Designing a minibinder against a CBS domain, one question at a time

The target is a CBS domain from Haloarculaceae, and its sequence is: MTVGVETAGPDATVEALAMRLEQADVGCLIIEEEMQPVGIVTDRDLATRVDARDRPASDVPARDVMTADPVTISADADVFAAPRIMRDNAVRRLIAVNDNGTVVGIITLDDLMRLFVDGMDDLTDVIDAESPIY
The binder is a 90-residue minibinder, and the design it starts from is: DNDLLLRAFDALMNFLKKFGKSDGFSKELRRLAERAQRLLEAYERNSDDDDDDDDVDMEVFMQFFDLMEDVMEFARRERRRRRRRRRRRR

This is the structural model for those sequences.
Amino acid sequence: MTVGVETAGPDATVEALAMRLEQADVGCLIIEEEMQPVGIVTDRDLATRVDARDRPASDVPARDVMTADPVTISADADVFAAPRIMRDNAVRRLIAVNDNGTVVGIITLDDLMRLFVDGMDDLTDVIDAESPIY
Amino acid sequence: DNDLLLRAFDALMNFLKKFGKSDGFSKELRRLAERAQRLLEAYERNSDDDDDDDDVDMEVFMQFFDLMEDVMEFARRERRRRRRRRRRRR
Repeated sequence: MTVGVETAGPDATVEALAMRLEQADVGCLIIEEEMQPVGIVTDRDLATRVDARDRPASDVPARDVMTADPVTISADADVFAAPRIMRDNAVRRLIAVNDNGTVVGIITLDDLMRLFVDGMDDLTDVIDAESPIY
Repeated sequence: DNDLLLRAFDALMNFLKKFGKSDGFSKELRRLAERAQRLLEAYERNSDDDDDDDDVDMEVFMQFFDLMEDVMEFARRERRRRRRRRRRRR
């Protein structure tokens, strides 16, 4: 789970979003309204969707370029629930929320892969410790 | 990220190989290893294509997670079987 999740309001301009992405050195922002996730915006979305609207970035709000209704997962969920939710919804990122629906983090495919690599290495080490040595 | 997926395949293959050396290469273990090898070969074939289609990578990634679930269930069953054998010896 990524610490330091960056958020913005739906009225924040694309110009402000781009500055936040660059300053925080992150690839995406969660768009929140009343402490609930309402959208997600990636740096790719800003590069592609602003040109399509033919408006200055200072005039385009986040709600006009965001991907609405982002997929969430409970922060208390079993880690193996995440890939099933990603598959079922065809997404590569999930927003982690608490019991109130408030954003607490983000889970990416990369996070899961790192976890499974580490887990497989740990299981292999346990097998070596339990097995007779030839 | 393609590097992470290859690392995950390497970790999975190493786990299955070590399991086979420890407990023998049961029919189910061989089937899991063959399934893993076929998925890796399919991934490598698609990576050699000059195709930017992210859908292909997502399919491989999801099949990898399905395989991981089956491997973890296999490992859980084998741990229960080992515990029963140890109790009988006591």
Every structure and every outcome here is computed, not measured: each effect comes from setting one design's interface scores, as given by a structure prediction model, beside another's.

Start with a candidate that carries two mutations, S47L in the binder's helix 2 and F65W in its helix 3. Does this pair compromise binding relative to the incumbent, which for now is the starting design?

Result: No, it is predicted to match it, so the starting design stays the incumbent. Position 47 has no steady contact with the target either before or after, so a larger, oilier side chain there finds nothing to hold. Position 65 is different. F65 lies against the target's P83, L109, L112, M113 and F116, while W65 keeps P83 and L112, adds F80, and lets the other three go. Nearby, the binder's F61 gains L112 and its F64 loses M113. One aromatic replaces another, and the gains and losses plausibly cancel.

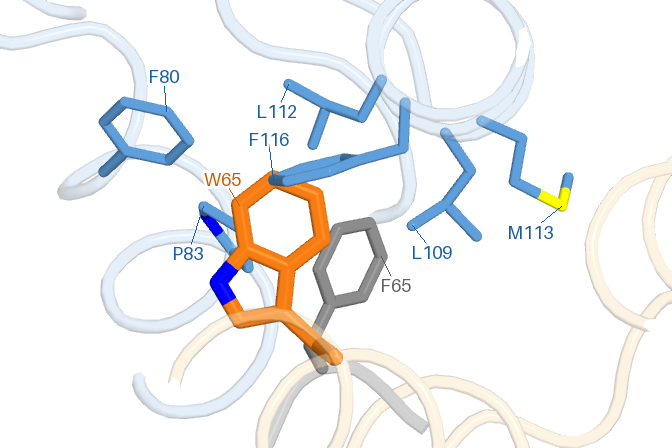
Close-up of F65W, with the old side chain in gray, the new one in orange, and the target's F80, P83, L109, L112, M113 and F116 in blue. The close-ups each come from a single predicted structure, whose polar contacts are dashed; some don't hold up in repeat predictions, and the text doesn't count them.

Now take a single mutation, D57V, near the start of the binder's helix 3. Does this candidate lose or gain affinity relative to the incumbent?

Result: Neither; its predicted affinity is about the same, and the incumbent stays. Neither D57 nor V57 makes a steady contact with the target. The one change noted is at a distance: the binder's D1 no longer sits close to the target's D110, a residue of like charge. A side chain that does not reach the target has little direct say in binding, which is probably all there is to learn here.

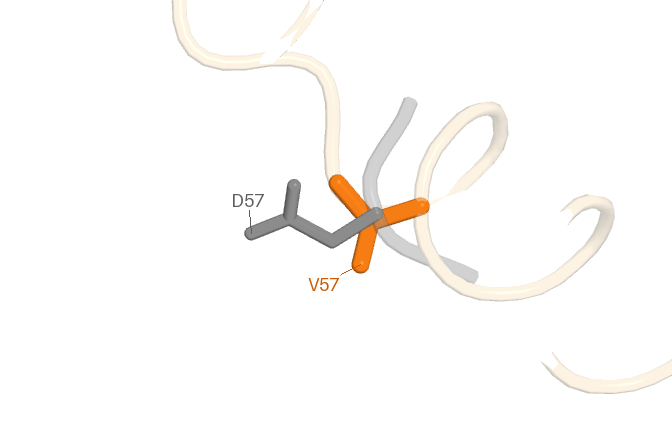
Close-up of D57V, where no target residue is close enough to be drawn.

The next candidate has two mutations in the binder's helix 1, D3E near its beginning and S22R further along. If these were the only differences from the incumbent, would binding remain the same?

Result: No, it is predicted to increase, and this candidate becomes the incumbent. D3E swaps one acid for another at a position with no steady target contact. S22 only brushes the target's I127 and S131, whereas R22 lies against I127 and forms a salt bridge with E130. Elsewhere, the backbone of the binder's V56 gains a hydrogen bond to the target's R92. The likely reason is charge: a positive side chain now meets a negative one. The two mutations arrive together, though, so the credit is not strictly settled.

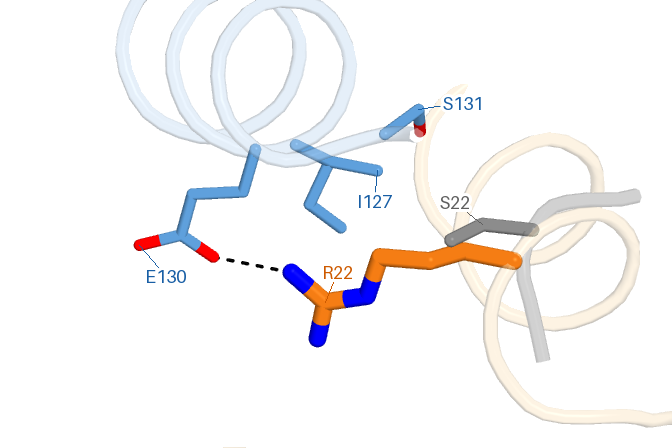
Close-up of S22R, with the target's I127, E130 and S131.

Stay with the new incumbent and change one residue in helix 3, M58F. If we make this mutation, do we lose affinity?

Result: No, we are predicted to gain it, and M58F is carried forward. M58 touches the target's R92 and L109. F58 keeps both and also reaches R87, A90 and V91. Because this mutation is alone, the predicted gain belongs to it. A flat aromatic ring probably suits this mixed patch, where nonpolar side chains sit beside arginines.

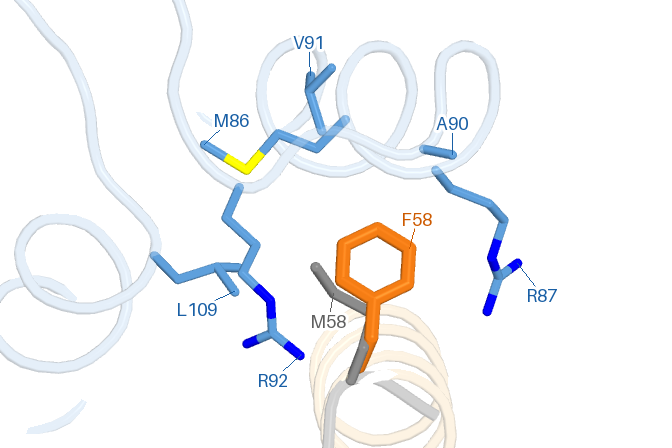
Close-up of M58F, with the target's M86, R87, A90, V91, R92 and L109.

Here is a candidate with three mutations: F19L in helix 1, and F65W and M68R in helix 3. Could they weaken the interaction with the target?

Result: Yes, they likely weaken it, so the incumbent stays. L19 still touches the target's I127, as F19 does. W65 keeps P83 and gains F80 but loses L109, L112, M113 and F116. R68 keeps F116 and gives up M120. The binder's A8 and L12 pick up F116 and its A11 picks up M120, while F58 loses A90, V91 and R92. With three mutations at once and contacts moving both ways, the contacts do not show which change is to blame.

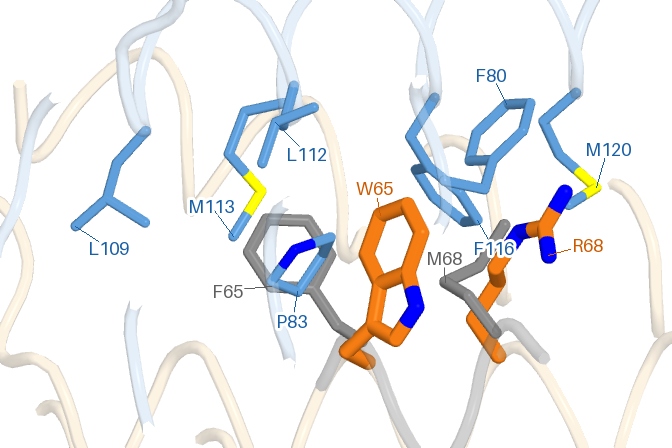
Close-up of F65W and M68R, with the target's F80, P83, L109, L112, M113, F116 and M120.

Consider the two ends of the binder: D1E in the loop at its start, and R82N far along helix 3. Does the binder bind the target better with this pair?

Result: No, worse, according to the prediction, and the incumbent stays. Both D1 and E1 only graze the target's D110, and both are negative, as D110 is. At position 82, the arginine makes a salt bridge with the target's E130 and its side chain hydrogen-bonds to that residue's backbone; N82 has no steady contact. Losing a charge pair may be part of the cost, since asparagine is neutral, but the two mutations are not separated.

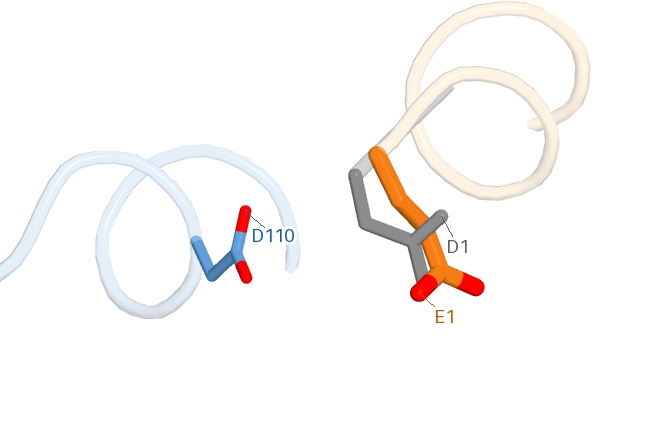
Close-up of D1E, with the target's D110.

What about a different residue at the first position, D1S, combined with F65W in helix 3? Does this candidate compromise binding relative to the incumbent?

Result: No, it is expected to match it, and the incumbent stays. D1 only grazes the target's D110, while S1 makes a hydrogen bond to D110 through its own backbone. W65 again trades L109, M113 and F116 for F80, keeping P83 and L112. The binder's A8 and L12 gain F116, and D55 gains R92. Against that, F58 loses A90, F64 loses M113, and D66 loses its salt bridge with R87. The simplest reading is that the gains and losses offset each other.

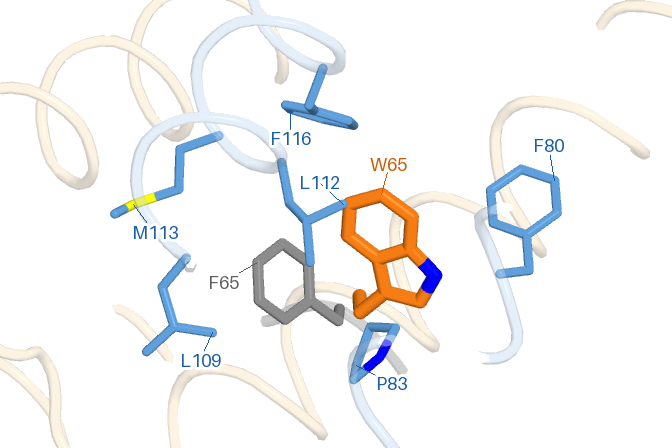
Close-up of F65W, with the target's F80, P83, L109, L112, M113 and F116.

Now three mutations in helix 3: the neighbors F64L and F65W, and R82D further along. Does this candidate lose or gain affinity relative to the incumbent?

Result: It gains affinity, by prediction, and all three mutations are carried forward. F64 touches the target's M113, whereas L64 touches F116. W65 keeps P83, L112 and F116, adds F80, and loses L109 and M113. On helix 1, A8 and L12 gain F116, and A11 gains M120. There are losses too: D82 has no steady contact, so the link from position 82 to E130 is gone, and E69 loses its salt bridge with the target's R84. A fuller nonpolar surround for F116 may explain the gain, but no single mutation can claim it. The pairing between R82 and E130, at least, is not indispensable.

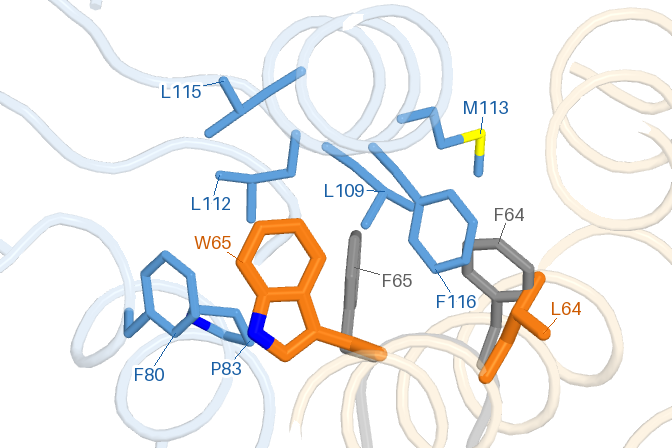
Close-up of F65W and F64L, with the target's F80, P83, L109, L112, M113, L115 and F116.

Return to the first position and helix 1 with three mutations: D1E, L5E and R22L. If these were the only differences from the incumbent, would binding remain the same?

Result: No, it is predicted to decrease, and by a large margin; the incumbent stays. The backbone of D1 hydrogen-bonds to the target's D110, and E1 has no steady contact. Both L5 and E5 only skim M113. L22 still rests against I127 but has lost the salt bridge with E130. Other contacts slip as well: L12 loses M120, and D54 loses its contact with R92, including a hydrogen bond from its backbone, while F61 gains P83. Leucine carries no charge to answer E130, which is one likely contributor among three mutations that cannot be told apart.

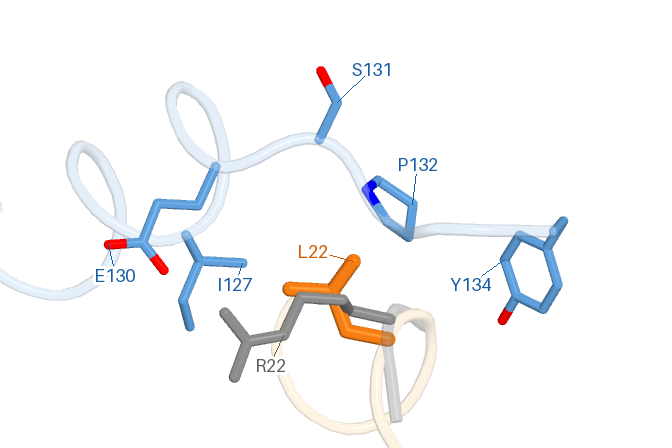
Close-up of R22L, with the target's I127, E130, S131, P132 and Y134.

One mutation in the middle of helix 1: N14R. If we make it, do we lose affinity?

Result: No, affinity is predicted to hold steady, and the incumbent stays. N14 scarcely meets the target's T124, while R14 forms a salt bridge with D121. The binder's R7 loses its contact with V117. An attractive charge pair appears, yet the prediction hardly moves, so this one seems to add little.

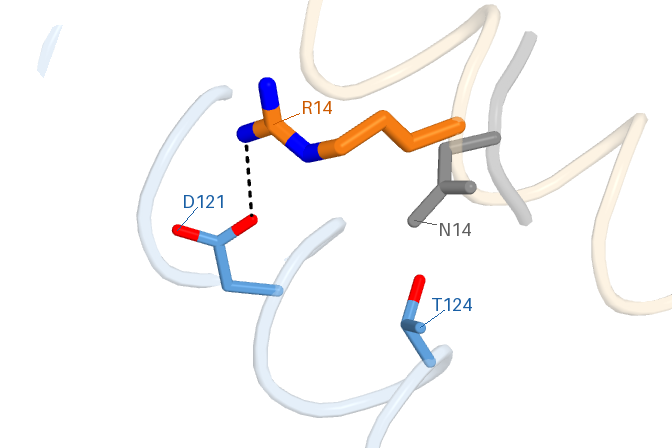
Close-up of N14R, with the target's D121 and T124.

Two mutations already seen in other company now come together: D1S in the starting loop and M68R in helix 3. Could they weaken the interaction with the target?

Result: Unlikely; they are predicted to strengthen it, and this candidate becomes the incumbent. S1 gives up the backbone hydrogen bond to the target's D110 and lightly touches D110 and M113 instead. R68 keeps F116 and loses M120, and W65 loses L112. The contacts alone would not lead you to expect a gain. One possible reason is that serine removes a negative charge close to the negative D110, but the effect of M68R is not isolated.

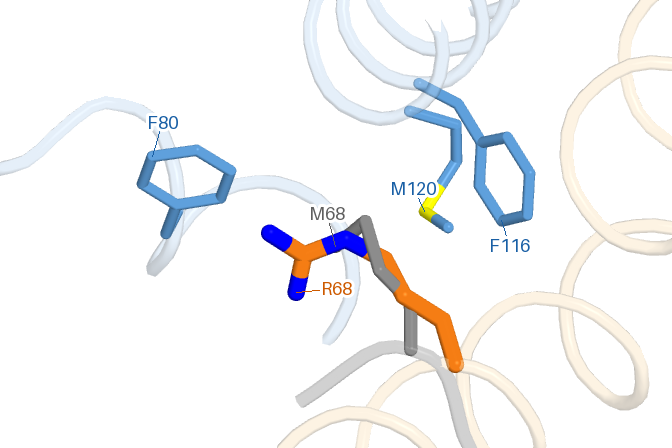
Close-up of M68R, with the target's F80, F116 and M120.

Take a small mutation in helix 1, F15Y, which adds a hydroxyl group to an aromatic ring. Does the binder bind the target better with it?

Result: No, about the same, as modelled, and the incumbent stays. F15 and Y15 both lie against the target's M120, L123 and I127. Around them, K18 trades contact with D128 for contact with I127, D57 gains a salt bridge with R92, M72 gains M120, and F58 loses R92. Tyrosine is close to phenylalanine in size and is also aromatic, which probably explains why so little changes.

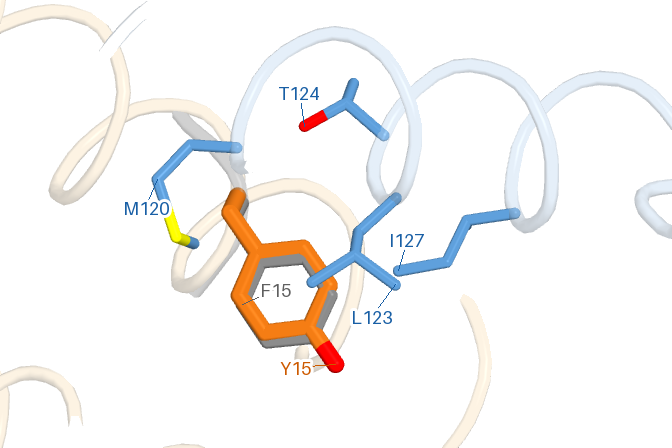
Close-up of F15Y, with the target's M120, L123, T124 and I127.

The next candidate pairs L12D in helix 1 with F61W in helix 3. Does it compromise binding relative to the incumbent?

Result: Yes, it is predicted to compromise it severely, and the incumbent stays. L12 touches the target's F116 and M120, and F61 touches L109, L112, M113 and F116. For D12 and W61 the model does not settle on a trustworthy placement, so their new contacts cannot be described. A negative charge set among nonpolar side chains is a likely cause, though the larger ring at position 61 could share the blame.

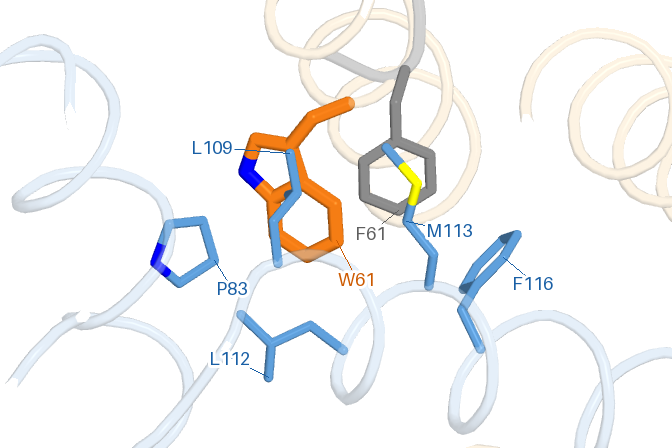
Close-up of F61W, with the target's P83, L109, L112, M113 and F116.

Three mutations again: F15L in helix 1, with F58W and R68V in helix 3. Does this candidate lose or gain affinity relative to the incumbent?

Result: It loses affinity, by a large predicted margin, and the incumbent stays. L15 keeps M120 and L123 but loses I127. W58 keeps M86 and R87 and gains A90 and V91, but loses R92 and L109. V68 keeps F116 and adds M120. Some neighbors gain: F61 reaches P83, M62 reaches R84, and W65 reaches L112. Others lose: A8 and L12 no longer touch F116, and R22 no longer touches I127. The smaller, non-aromatic leucine at 15 may contribute, but the three mutations are not separated.

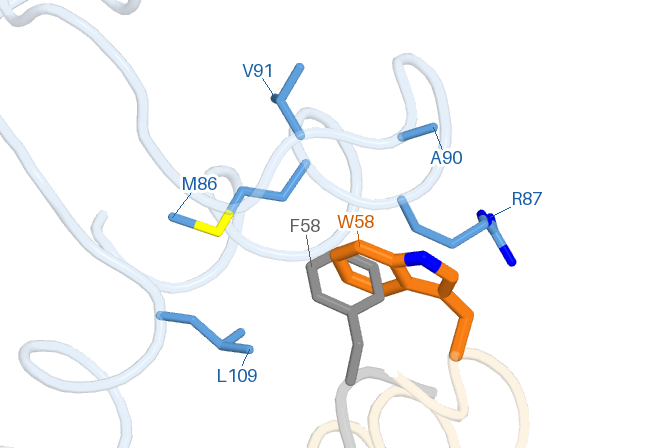
Close-up of F58W, with the old binder laid onto the new pose and the target's M86, R87, A90, V91 and L109.

N14R deserves a second look, because the incumbent has changed since it was last tried. If it were the only difference from the present incumbent, would binding remain the same?

Result: Yes, it is predicted to remain the same, and the incumbent stays. Once more N14 makes only slight contact with the target's T124, and R14 forms a salt bridge with D121. In both settings, then, the added charge pair brings no clear predicted benefit.

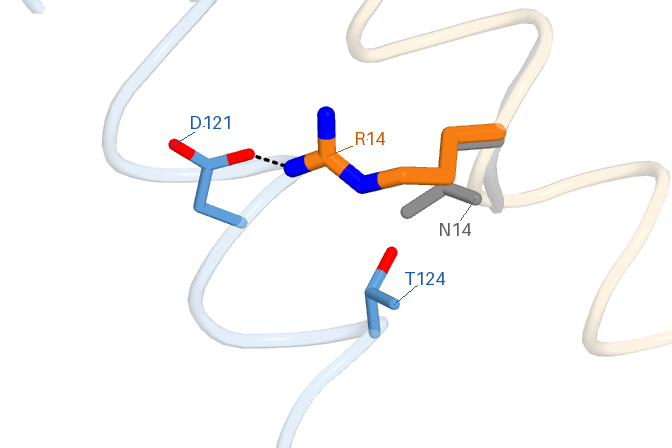
Close-up of N14R, with the target's D121 and T124.

Finally for helix 1, consider F19M. If we make this mutation, do we lose affinity?

Result: No, affinity is predicted to be kept, and the incumbent stays. F19 and M19 both rest against the target's I127, and the binder's F15 also gains T124. Methionine is nonpolar and fairly large, so it is a reasonable stand-in for phenylalanine at this spot.

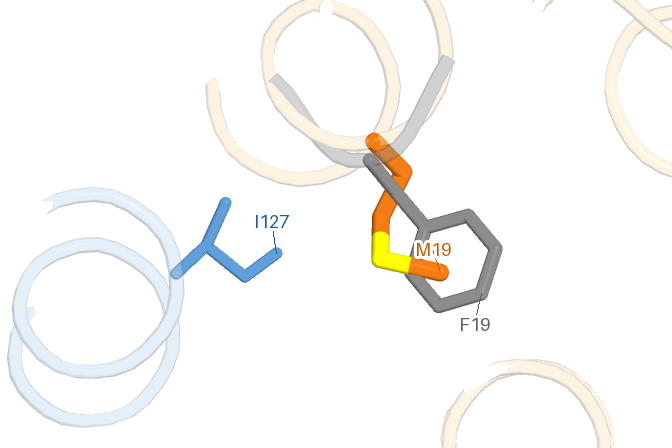
Close-up of F19M, with the target's I127.

The best design overall is therefore the incumbent set by D1S with M68R. It also carries D3E, S22R, M58F, F64L, F65W and R82D, and it is predicted to be far better than the starting design. Its sequence is: SNELLLRAFDALMNFLKKFGKRDGFSKELRRLAERAQRLLEAYERNSDDDDDDDDVDFEVFMQLWDLREDVMEFARRERRRDRRRRRRRR

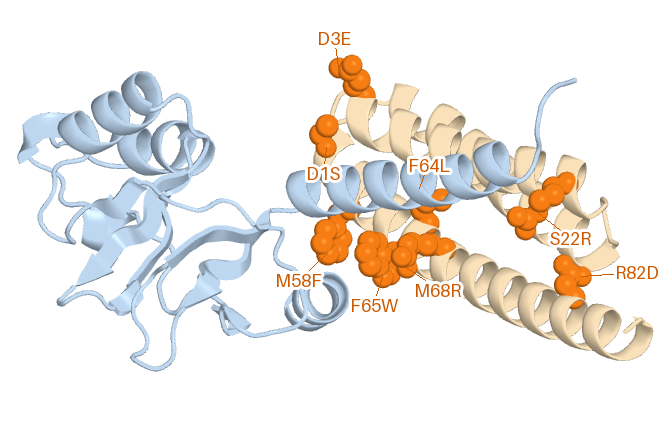
The whole final complex, with the target in pale blue, the binder in pale orange, and the side chains that differ from the start as orange spheres.

What does this target want from a binder? The predictions favor a nonpolar core held by two binder helices. From helix 1, A8, A11, L12, F15 and F19 meet the target's F116, V117, M120, L123 and I127; from helix 3, F58, F61, L64 and W65 meet a surface that includes F80, P83, M86, L109, L112, M113 and F116.

Position 58 favors phenylalanine over methionine, the clearest single lesson here; tryptophan there appears only in a poor combination. Position 15 accepts phenylalanine or tyrosine, and position 19 accepts phenylalanine or methionine; leucine at either is seen only in weaker candidates with other mutations. Tryptophan at 65 depends on its company: it accompanies a gain alongside F64L and R82D, but not in the other combinations tried.

Around the core, charge matters. Position 22 favors arginine, which can meet E130, although its mutations never come alone. Position 1, near D110, seems better served by serine than by glutamate, again with that doubt. Arginine at 68 belongs to both a weaker and a stronger candidate, so it carries no general rule. An extra salt bridge is not automatically useful, as N14R shows twice.

What to avoid, as far as the predictions go, is an acidic side chain at position 12, within the nonpolar core, and probably a bulkier ring at 61, though those two are tested only together. The predictions favor filling the nonpolar surface first, then placing positive charge where the target is negative, and testing mutations singly whenever the cause matters.